Design review of a minibinder against an At2g35280-like TPR domain-containing protein from Glycine subgenus Soja

Target sequence, possibly one domain of the protein: MDDTGSTRPRICDGVIDDKPPILSLPSDLLEEIIAKAASKSSIDLVNIKLSCKDFLHASEANNVWKNVSLEDFPSGWYPHQTAIDFLQHCREKGNIDILYRDGVKEFCNYLVANVSGHEKLKYAAECDLKQAKYLYEIILLCSDDNETRQEGMQHLRDLVTNKCFLETKRSVFNFLGNF

Starting binder, 70 residues: SSERARKLREYALGIILRPMLAEPLSEEEFERLVDMALDRYRAEEGDPDASRDEARRILGEIRERLREVQ

Backbone model:
Amino acid sequence: MDDTGSTRPRICDGVIDDKPPILSLPSDLLEEIIAKAASKSSIDLVNIKLSCKDFLHASEANNVWKNVSLEDFPSGWYPHQTAIDFLQHCREKGNIDILYRDGVKEFCNYLVANVSGHEKLKYAAECDLKQAKYLYEIILLCSDDNETRQEGMQHLRDLVTNKCFLETKRSVFNFLGNF
Amino acid sequence: SSERARKLREYALGIILRPMLAEPLSEEEFERLVDMALDRYRAEEGDPDASRDEARRILGEIRERLREVQ
């Protein structure tokens, strides 16, 4: 499949008759584009799923479920089965937001602290989830090992440089407050 | 540092992180968190030899680090 769309003028005529050039992309690239959009907005993912059959099919890829933002789904009880089913499917696919939420609850649970919560936070941070990076870097700063503390300081300075620090901090604090 | 201190630090951090980020702790609240962290560590690790003085030192260090990032 030709990603450029300009290789054959007849492709332009065919795309007009059949489908847009974006749908001529290799499926894994289309899935990455959809996953990126989903990671910024679950509403955008819904709109993508409703736009056409090819987008609906590509949006079912595991990396889309793994990366879809759950910002619009606060932790807690949900009255609608569709939302419950959606969140359960995200959990089954290893969704990073869910992993982060589980890690925070396990790590900050007054009744049970466990190593699993620490590892979940670490992994979510490695997957570039900003809230997880912020919280995990604070955990590193509280280490008794100087090399580990310096690593945490460097990562926090990078967050400040990227100008997402205050919003990230606010998001983490809001979640911690809703326990 | 010793394996006990490392593990105790992890429990201590889990206990103090949420309260400390919400607002400054009174000394009374801090001492309560020391007792909670020590009790949690002893129960989960089965290590009755962990001392309150060590737990207090560790939580104090964490409190100072958290103040520096606030």

The starting binder met the target mainly through helix 1, which lay against Phe107, Tyr110, His118, Leu135, Ile139, Cys142, Phe173, Leu176 and Phe179. Helix 2 reached the loop at Tyr110–Val112, and helix 3 sat near Cys142 and Arg149. Throughout, residues numbered above 100 belong to the target and the rest to the binder.

No binder was made or tested; all structures and binding effects were computed. Each mutant was compared with the parent sequence, meaning the best design up to that point.

Mutant 1. Tyr11→Phe in helix 1 was paired with Arg40→Gln in helix 2. Tyr11 had grazed Ala113, while Arg40 had hydrogen-bonded to the Leu111 backbone and rested on Val112. The mutant was predicted to bind worse and was dropped. Phe11 made no steady contact, Gln40 shifted to Tyr110, and Glu10 lost its hydrogen bond to His118. The shorter glutamine may have anchored the loop less well, but neither substitution was tried alone.

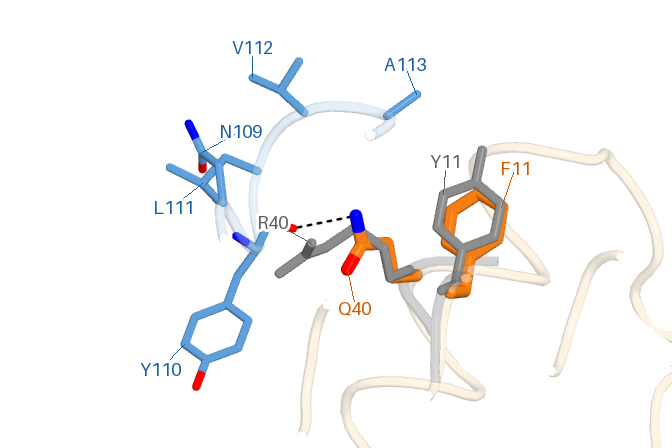
Arg40→Gln and Tyr11→Phe beside target Asn109–Ala113, with old side chains gray, new ones orange and target residues blue. Throughout, dashed lines are the polar contacts of just the one model drawn; only those that persist from model to model count as bonds in the text.

Mutant 2. Glu10→Phe in helix 1 came with Met36→Ile in helix 2. Glu10 had hydrogen-bonded to His118, and Met36 had lain against Tyr110. The predicted binding outlook was positive, and this became the parent sequence. Phe10 touched Phe107, Asn114, Val115 and His118, while Ile36 stayed on Tyr110. Gly14 gained a backbone hydrogen bond to Asn109, and Arg9 lost a salt bridge to Asp144. Burying a ring in a partly nonpolar patch plausibly helped, although Ile36 may have shared the credit.

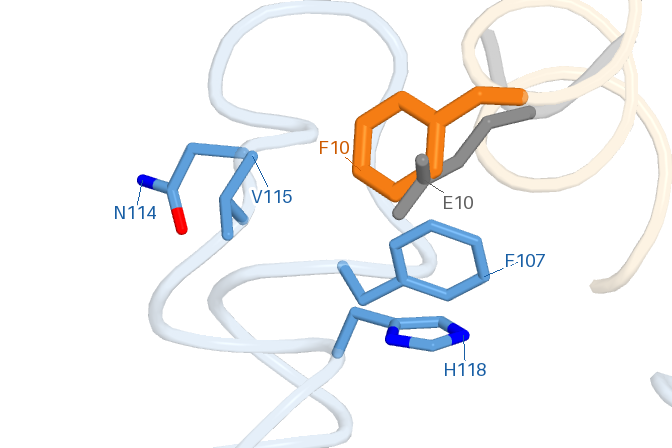
Glu10→Phe among target Phe107, Asn114, Val115 and His118.

Mutant 3. Arg65→Asp altered a helix 3 residue that had leaned on Cys142 and Arg149, close to the latter's like charge. With aspartate present, the modelled hold on the target loosened sharply, and the parent sequence stayed. No reliable bound arrangement emerged. Reversing the charge might have relieved repulsion, but aspartate is short and a poor helix former, so lost packing or a weakened helix may have mattered more.

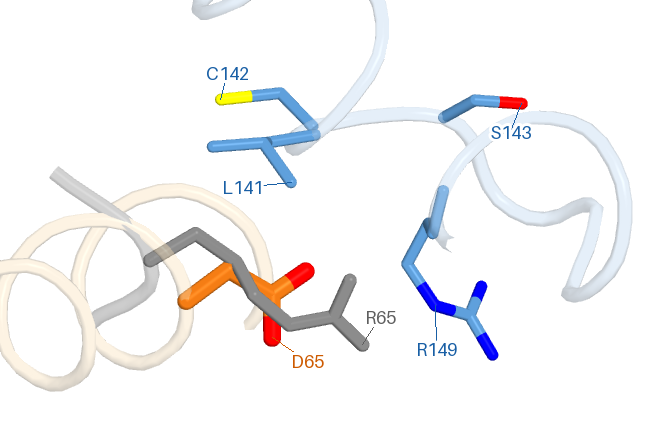
Arg65→Asp, overlaid on the parent's pose, near target Leu141, Cys142, Ser143 and Arg149.

Mutant 4. Phe10→Ser replaced the ring that had touched Phe107, Asn114, Val115 and His118. The computed result was a decline in binding, so Phe10 was kept. Serine made no lasting contact, and the Gly14–Asn109 bond and Leu17's contact with Ile139 disappeared. This single substitution supported the idea that the patch rewarded a large nonpolar side chain.

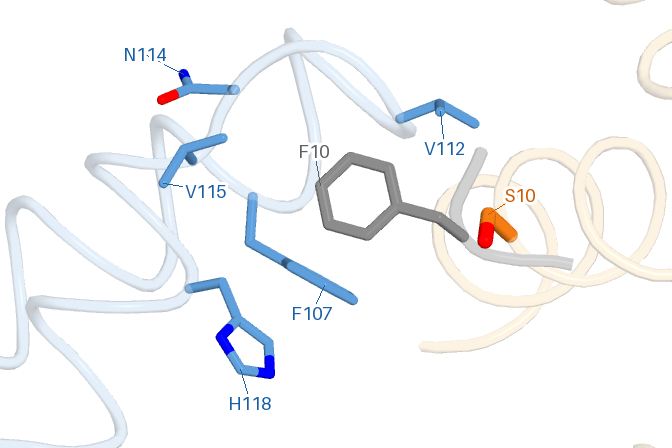
Phe10→Ser with target Phe107, Val112, Asn114, Val115 and His118.

Mutant 5. Arg40→Asp was combined with Val69→Trp in helix 3. Arg40 had hydrogen-bonded to the backbone of Leu111, Val112 and Ala113, while Val69 had only brushed Leu141, Leu156 and Lys169. Predicted affinity fell far below that of the parent sequence, which was retained. The mutant could not be placed with confidence. Aspartate cannot donate hydrogen bonds as arginine does, and tryptophan may have been too bulky; either could have been responsible.

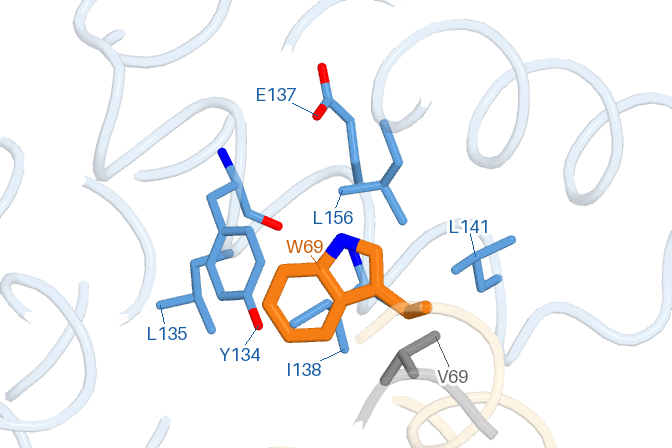
Val69→Trp, overlaid on the parent's pose, near target Tyr134, Leu135, Glu137, Ile138, Leu141 and Leu156.

Mutant 6. Arg9→Leu in helix 1 accompanied Leu66→Ala in helix 3. Arg9 had hydrogen-bonded to the Cys142 backbone and touched Asp144, and Leu66 had rested on Cys142. The mutant was predicted to bind much worse and was discarded. Its position on the target was uncertain. Removing a hydrogen-bond donor and trimming a nonpolar side chain probably weakened the grip around Cys142, in unknown proportions.

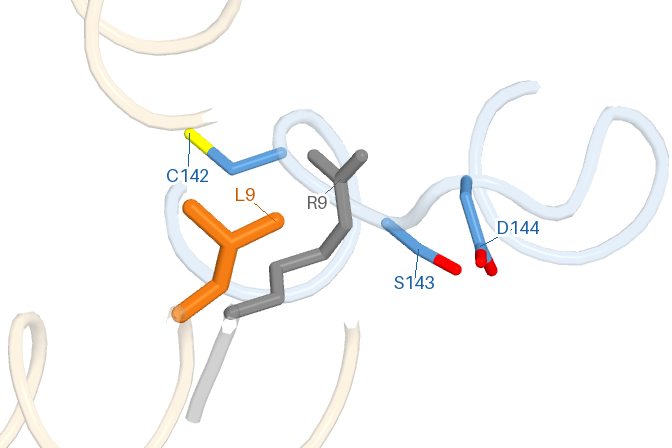
Arg9→Leu, overlaid on the parent's pose, beside target Cys142, Ser143 and Asp144.

Mutant 7. Ala22→Leu enlarged a helix 1 residue that had made no consistent contact with the target. The computed outlook for binding was favorable, and Leu22 entered the parent sequence. It settled against Leu176 and Gly177. Leu17 also picked up Leu135 and Arg18 picked up Cys108, though the Gly14–Asn109 bond was lost. Leucine apparently covered surface that alanine could not reach, where glycine's lack of a side chain left room.

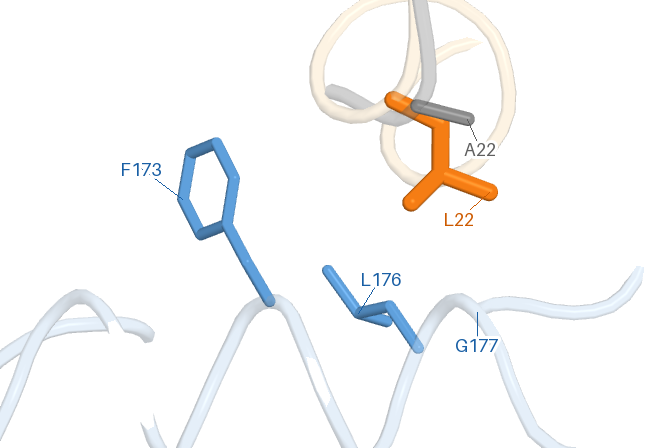
Ala22→Leu beside target Phe173, Leu176 and Gly177.

Mutant 8. Phe10→Arg and Leu13→Gly both fell in helix 1. Phe10 had covered the patch between Phe107 and His118, and Leu13 had touched Phe107, Ile139 and Cys142. With both present, the predicted hold was far looser, and neither was kept. Modelling gave no dependable complex. A charge in place of the ring, a cavity at position 13 and glycine's tendency to destabilize helices were all plausible causes.

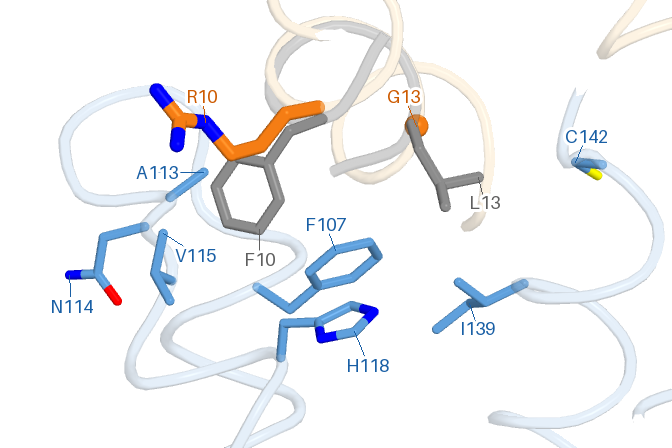
Phe10→Arg and Leu13→Gly near target Phe107, Ala113, Asn114, Val115, His118, Ile139 and Cys142.

Mutant 9. Leu13→Phe put a ring where leucine had sat among Phe107, Ile139 and Cys142. The outcome was a steep decline in predicted binding, so the parent sequence stood. Phe13 kept those neighbors and added Ile138, and Arg40 gained a bond to the Leu111 backbone, while Leu17 lost Ile139. The contacts alone did not explain so large a drop; the ring may have crowded a pocket better shaped for an aliphatic group.

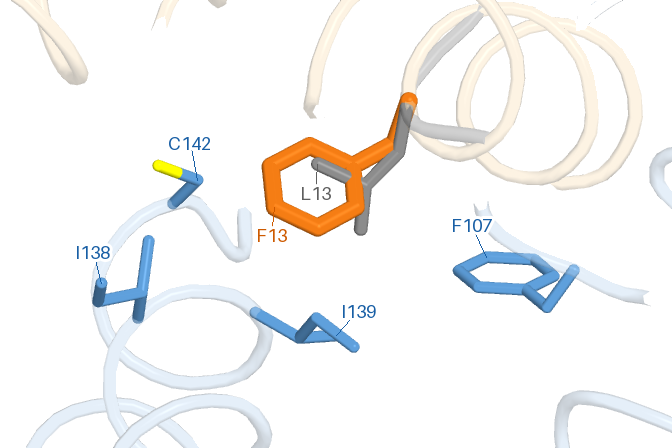
Leu13→Phe among target Phe107, Ile138, Ile139 and Cys142.

Mutant 10. Leu22→Phe changed the residue lying on Leu176 and Gly177. Computed affinity declined from that of the parent sequence, and Leu22 remained. Phe22 additionally reached Phe173 and the Gly14–Asn109 bond returned, but Arg18 lost Cys108 and Leu21 lost Leu176. The ring seemed to disturb its neighbors, suggesting that alanine was too small here and phenylalanine too large.

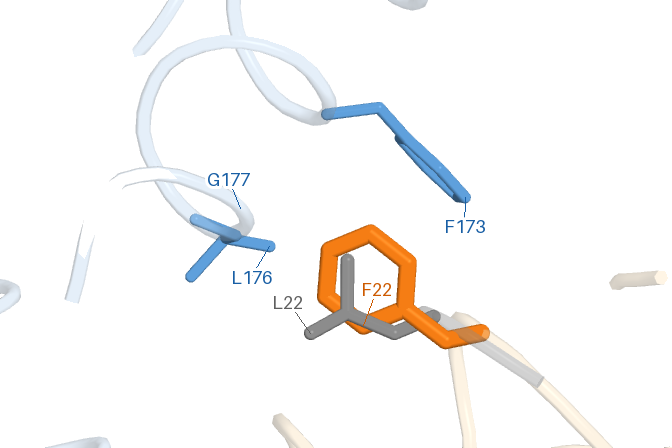
Leu22→Phe against target Phe173, Leu176 and Gly177.

Mutant 11. Leu13→Val was paired with Arg18→Tyr in helix 1. Leu13 had occupied the Phe107 pocket, while Arg18 had lain along Cys108, Leu176 and Phe179, hydrogen-bonding to the backbone of the latter two. The mutant was expected to bind far worse and was set aside. No convincing binding mode was found. Valine may have underfilled the pocket, or the rigid tyrosine may have been unable to follow arginine's path.

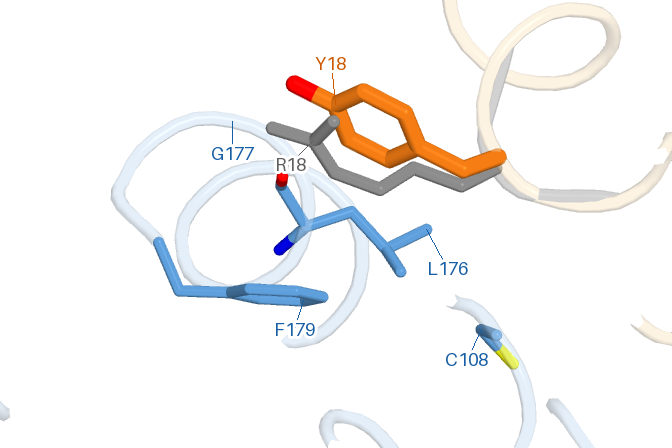
Arg18→Tyr, overlaid on the parent's pose, near target Cys108, Leu176, Gly177 and Phe179.

Mutant 12. Arg18→Lys exchanged the side chain that had touched Cys108 and bonded to the Leu176 and Phe179 backbone. The predicted binding outlook was neutral, and the parent sequence kept arginine. Lys18 still lay on Leu176 and Phe179 but bonded only to Phe179, and the Gly14–Asn109 bond reappeared. A long, flexible chain ending in a positively charged donor appeared to be sufficient.

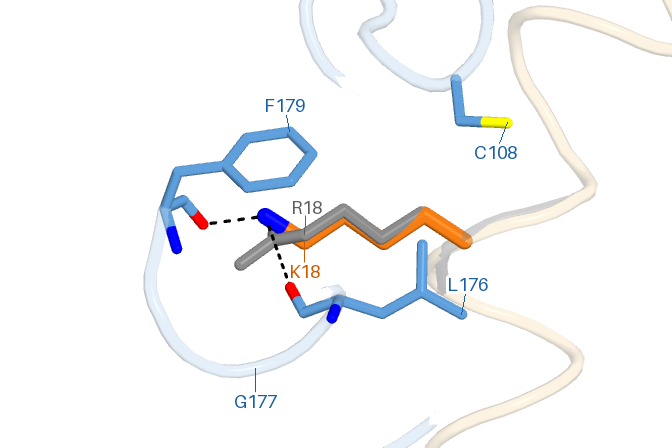
Arg18→Lys with target Cys108, Leu176, Gly177 and Phe179.

Mutant 13. Arg18→Ile and Arg40→Ile replaced two residues that had hydrogen-bonded to target backbone, the first at Leu176 and Phe179, the second at Val112 and Ala113. With both isoleucines present, the computed hold weakened greatly, and the pair was rejected. The complex could not be modelled reliably. Isoleucine's side chain donates no hydrogen bonds, so both anchors were presumably lost, though their separate costs remained unknown.

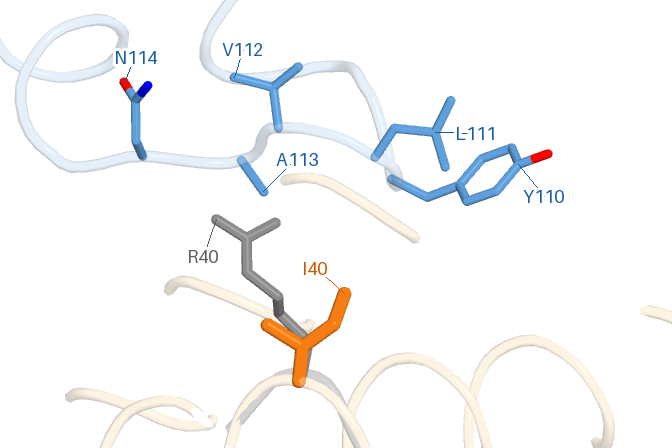
Arg40→Ile, overlaid on the parent's pose, beside target Tyr110–Asn114.

Mutant 14. Phe10→Glu was combined with Arg18→Ile. Phe10 had contacted Phe107, Asn114, Val115 and His118, and Arg18 had both packed and hydrogen-bonded at Leu176 and Phe179. The result was a large decline in modelled binding, leaving the parent sequence unchanged. Glu10 merely skimmed Ala113, and Ile18 touched Cys108, Leu176 and Phe179 without hydrogen bonds. Ile36 also left Tyr110, and Arg40 lost its bond to Ala113. Losing the ring and the polar anchor together probably accounted for the drop.

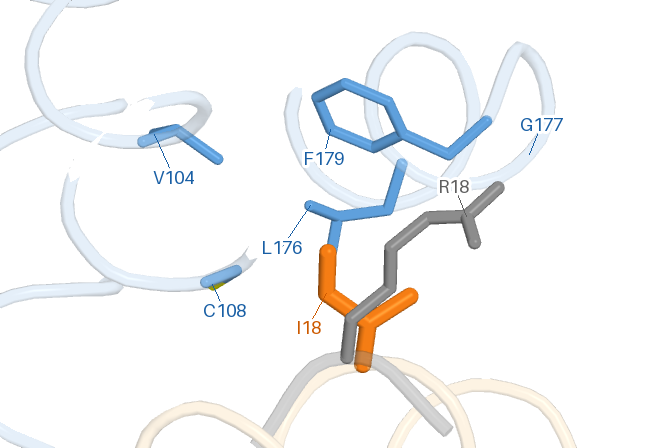
Arg18→Ile near target Val104, Cys108, Leu176, Gly177 and Phe179.

Mutant 15. Leu13→Ile and Leu17→Ile changed the branching of two helix 1 side chains. Leu13 had touched Phe107, Ile139 and Cys142, and Leu17 had touched Leu135 and Ile139. Predicted affinity improved on the parent sequence, and both were carried forward. Ile13 kept the same neighbors, while Ile17 moved to Cys108. Arg9 gained Ser143, and Arg65 left Cys142. A better fit at unchanged volume was plausible, but the contacts did not show which substitution helped.

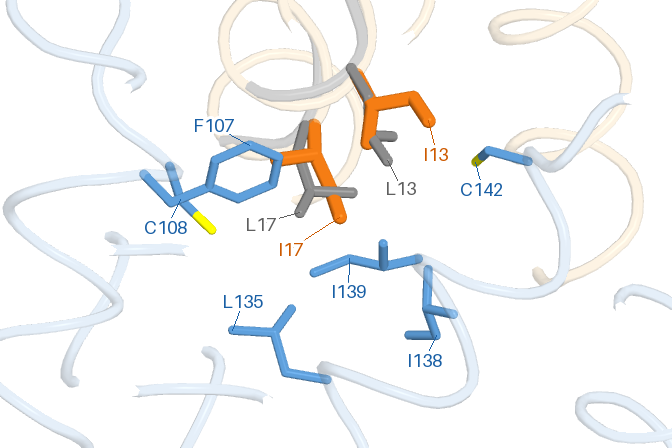
Leu13→Ile and Leu17→Ile among target Phe107, Cys108, Leu135, Ile138, Ile139 and Cys142.

Mutant 15 was the best design overall, carrying Glu10→Phe, Leu13→Ile, Leu17→Ile, Ala22→Leu and Met36→Ile. It was predicted to bind far better than the starting binder, with a confidently modelled interface.

Final sequence: SSERARKLRFYAIGIIIRPMLLEPLSEEEFERLVDIALDRYRAEEGDPDASRDEARRILGEIRERLREVQ

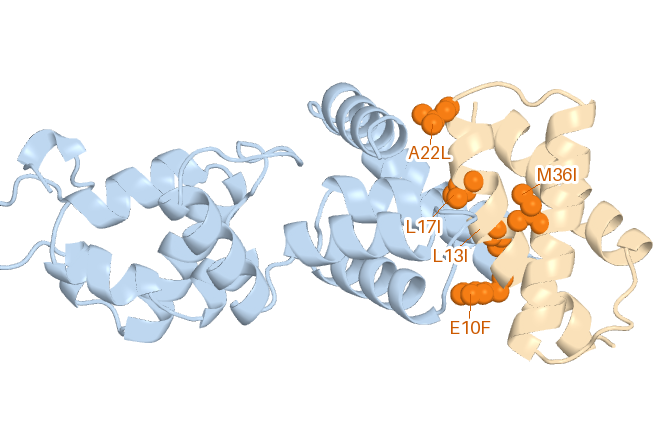
The final complex, with the target pale blue, the binder pale orange and side chains that differ from the start as orange spheres.

The predictions favored a closely fitted nonpolar face on binder helix 1. Position 10 suited phenylalanine against Phe107, Val115 and His118. Positions 13, 17 and 22 suited medium aliphatic side chains: isoleucine among Phe107, Ile139 and Cys142, isoleucine at Cys108, and leucine over Leu176 and Gly177. Ile15 and Ile36 covered Tyr110, Leu21 met Phe173, and Ile62 and Leu66 flanked Cys142.

Around that face, the models favored long, positively charged donors reaching target backbone: arginine or lysine at position 18 for Phe179, Arg40 for Val112 and Ala113, and Arg9 for Cys142. Arg9 and Arg40 were only ever replaced alongside other residues, so their importance was less certain. The clearest substitutions to avoid were serine at 10, phenylalanine at 13 or 22, and aspartate at 65, where arginine was preferred despite the nearby charge of Arg149.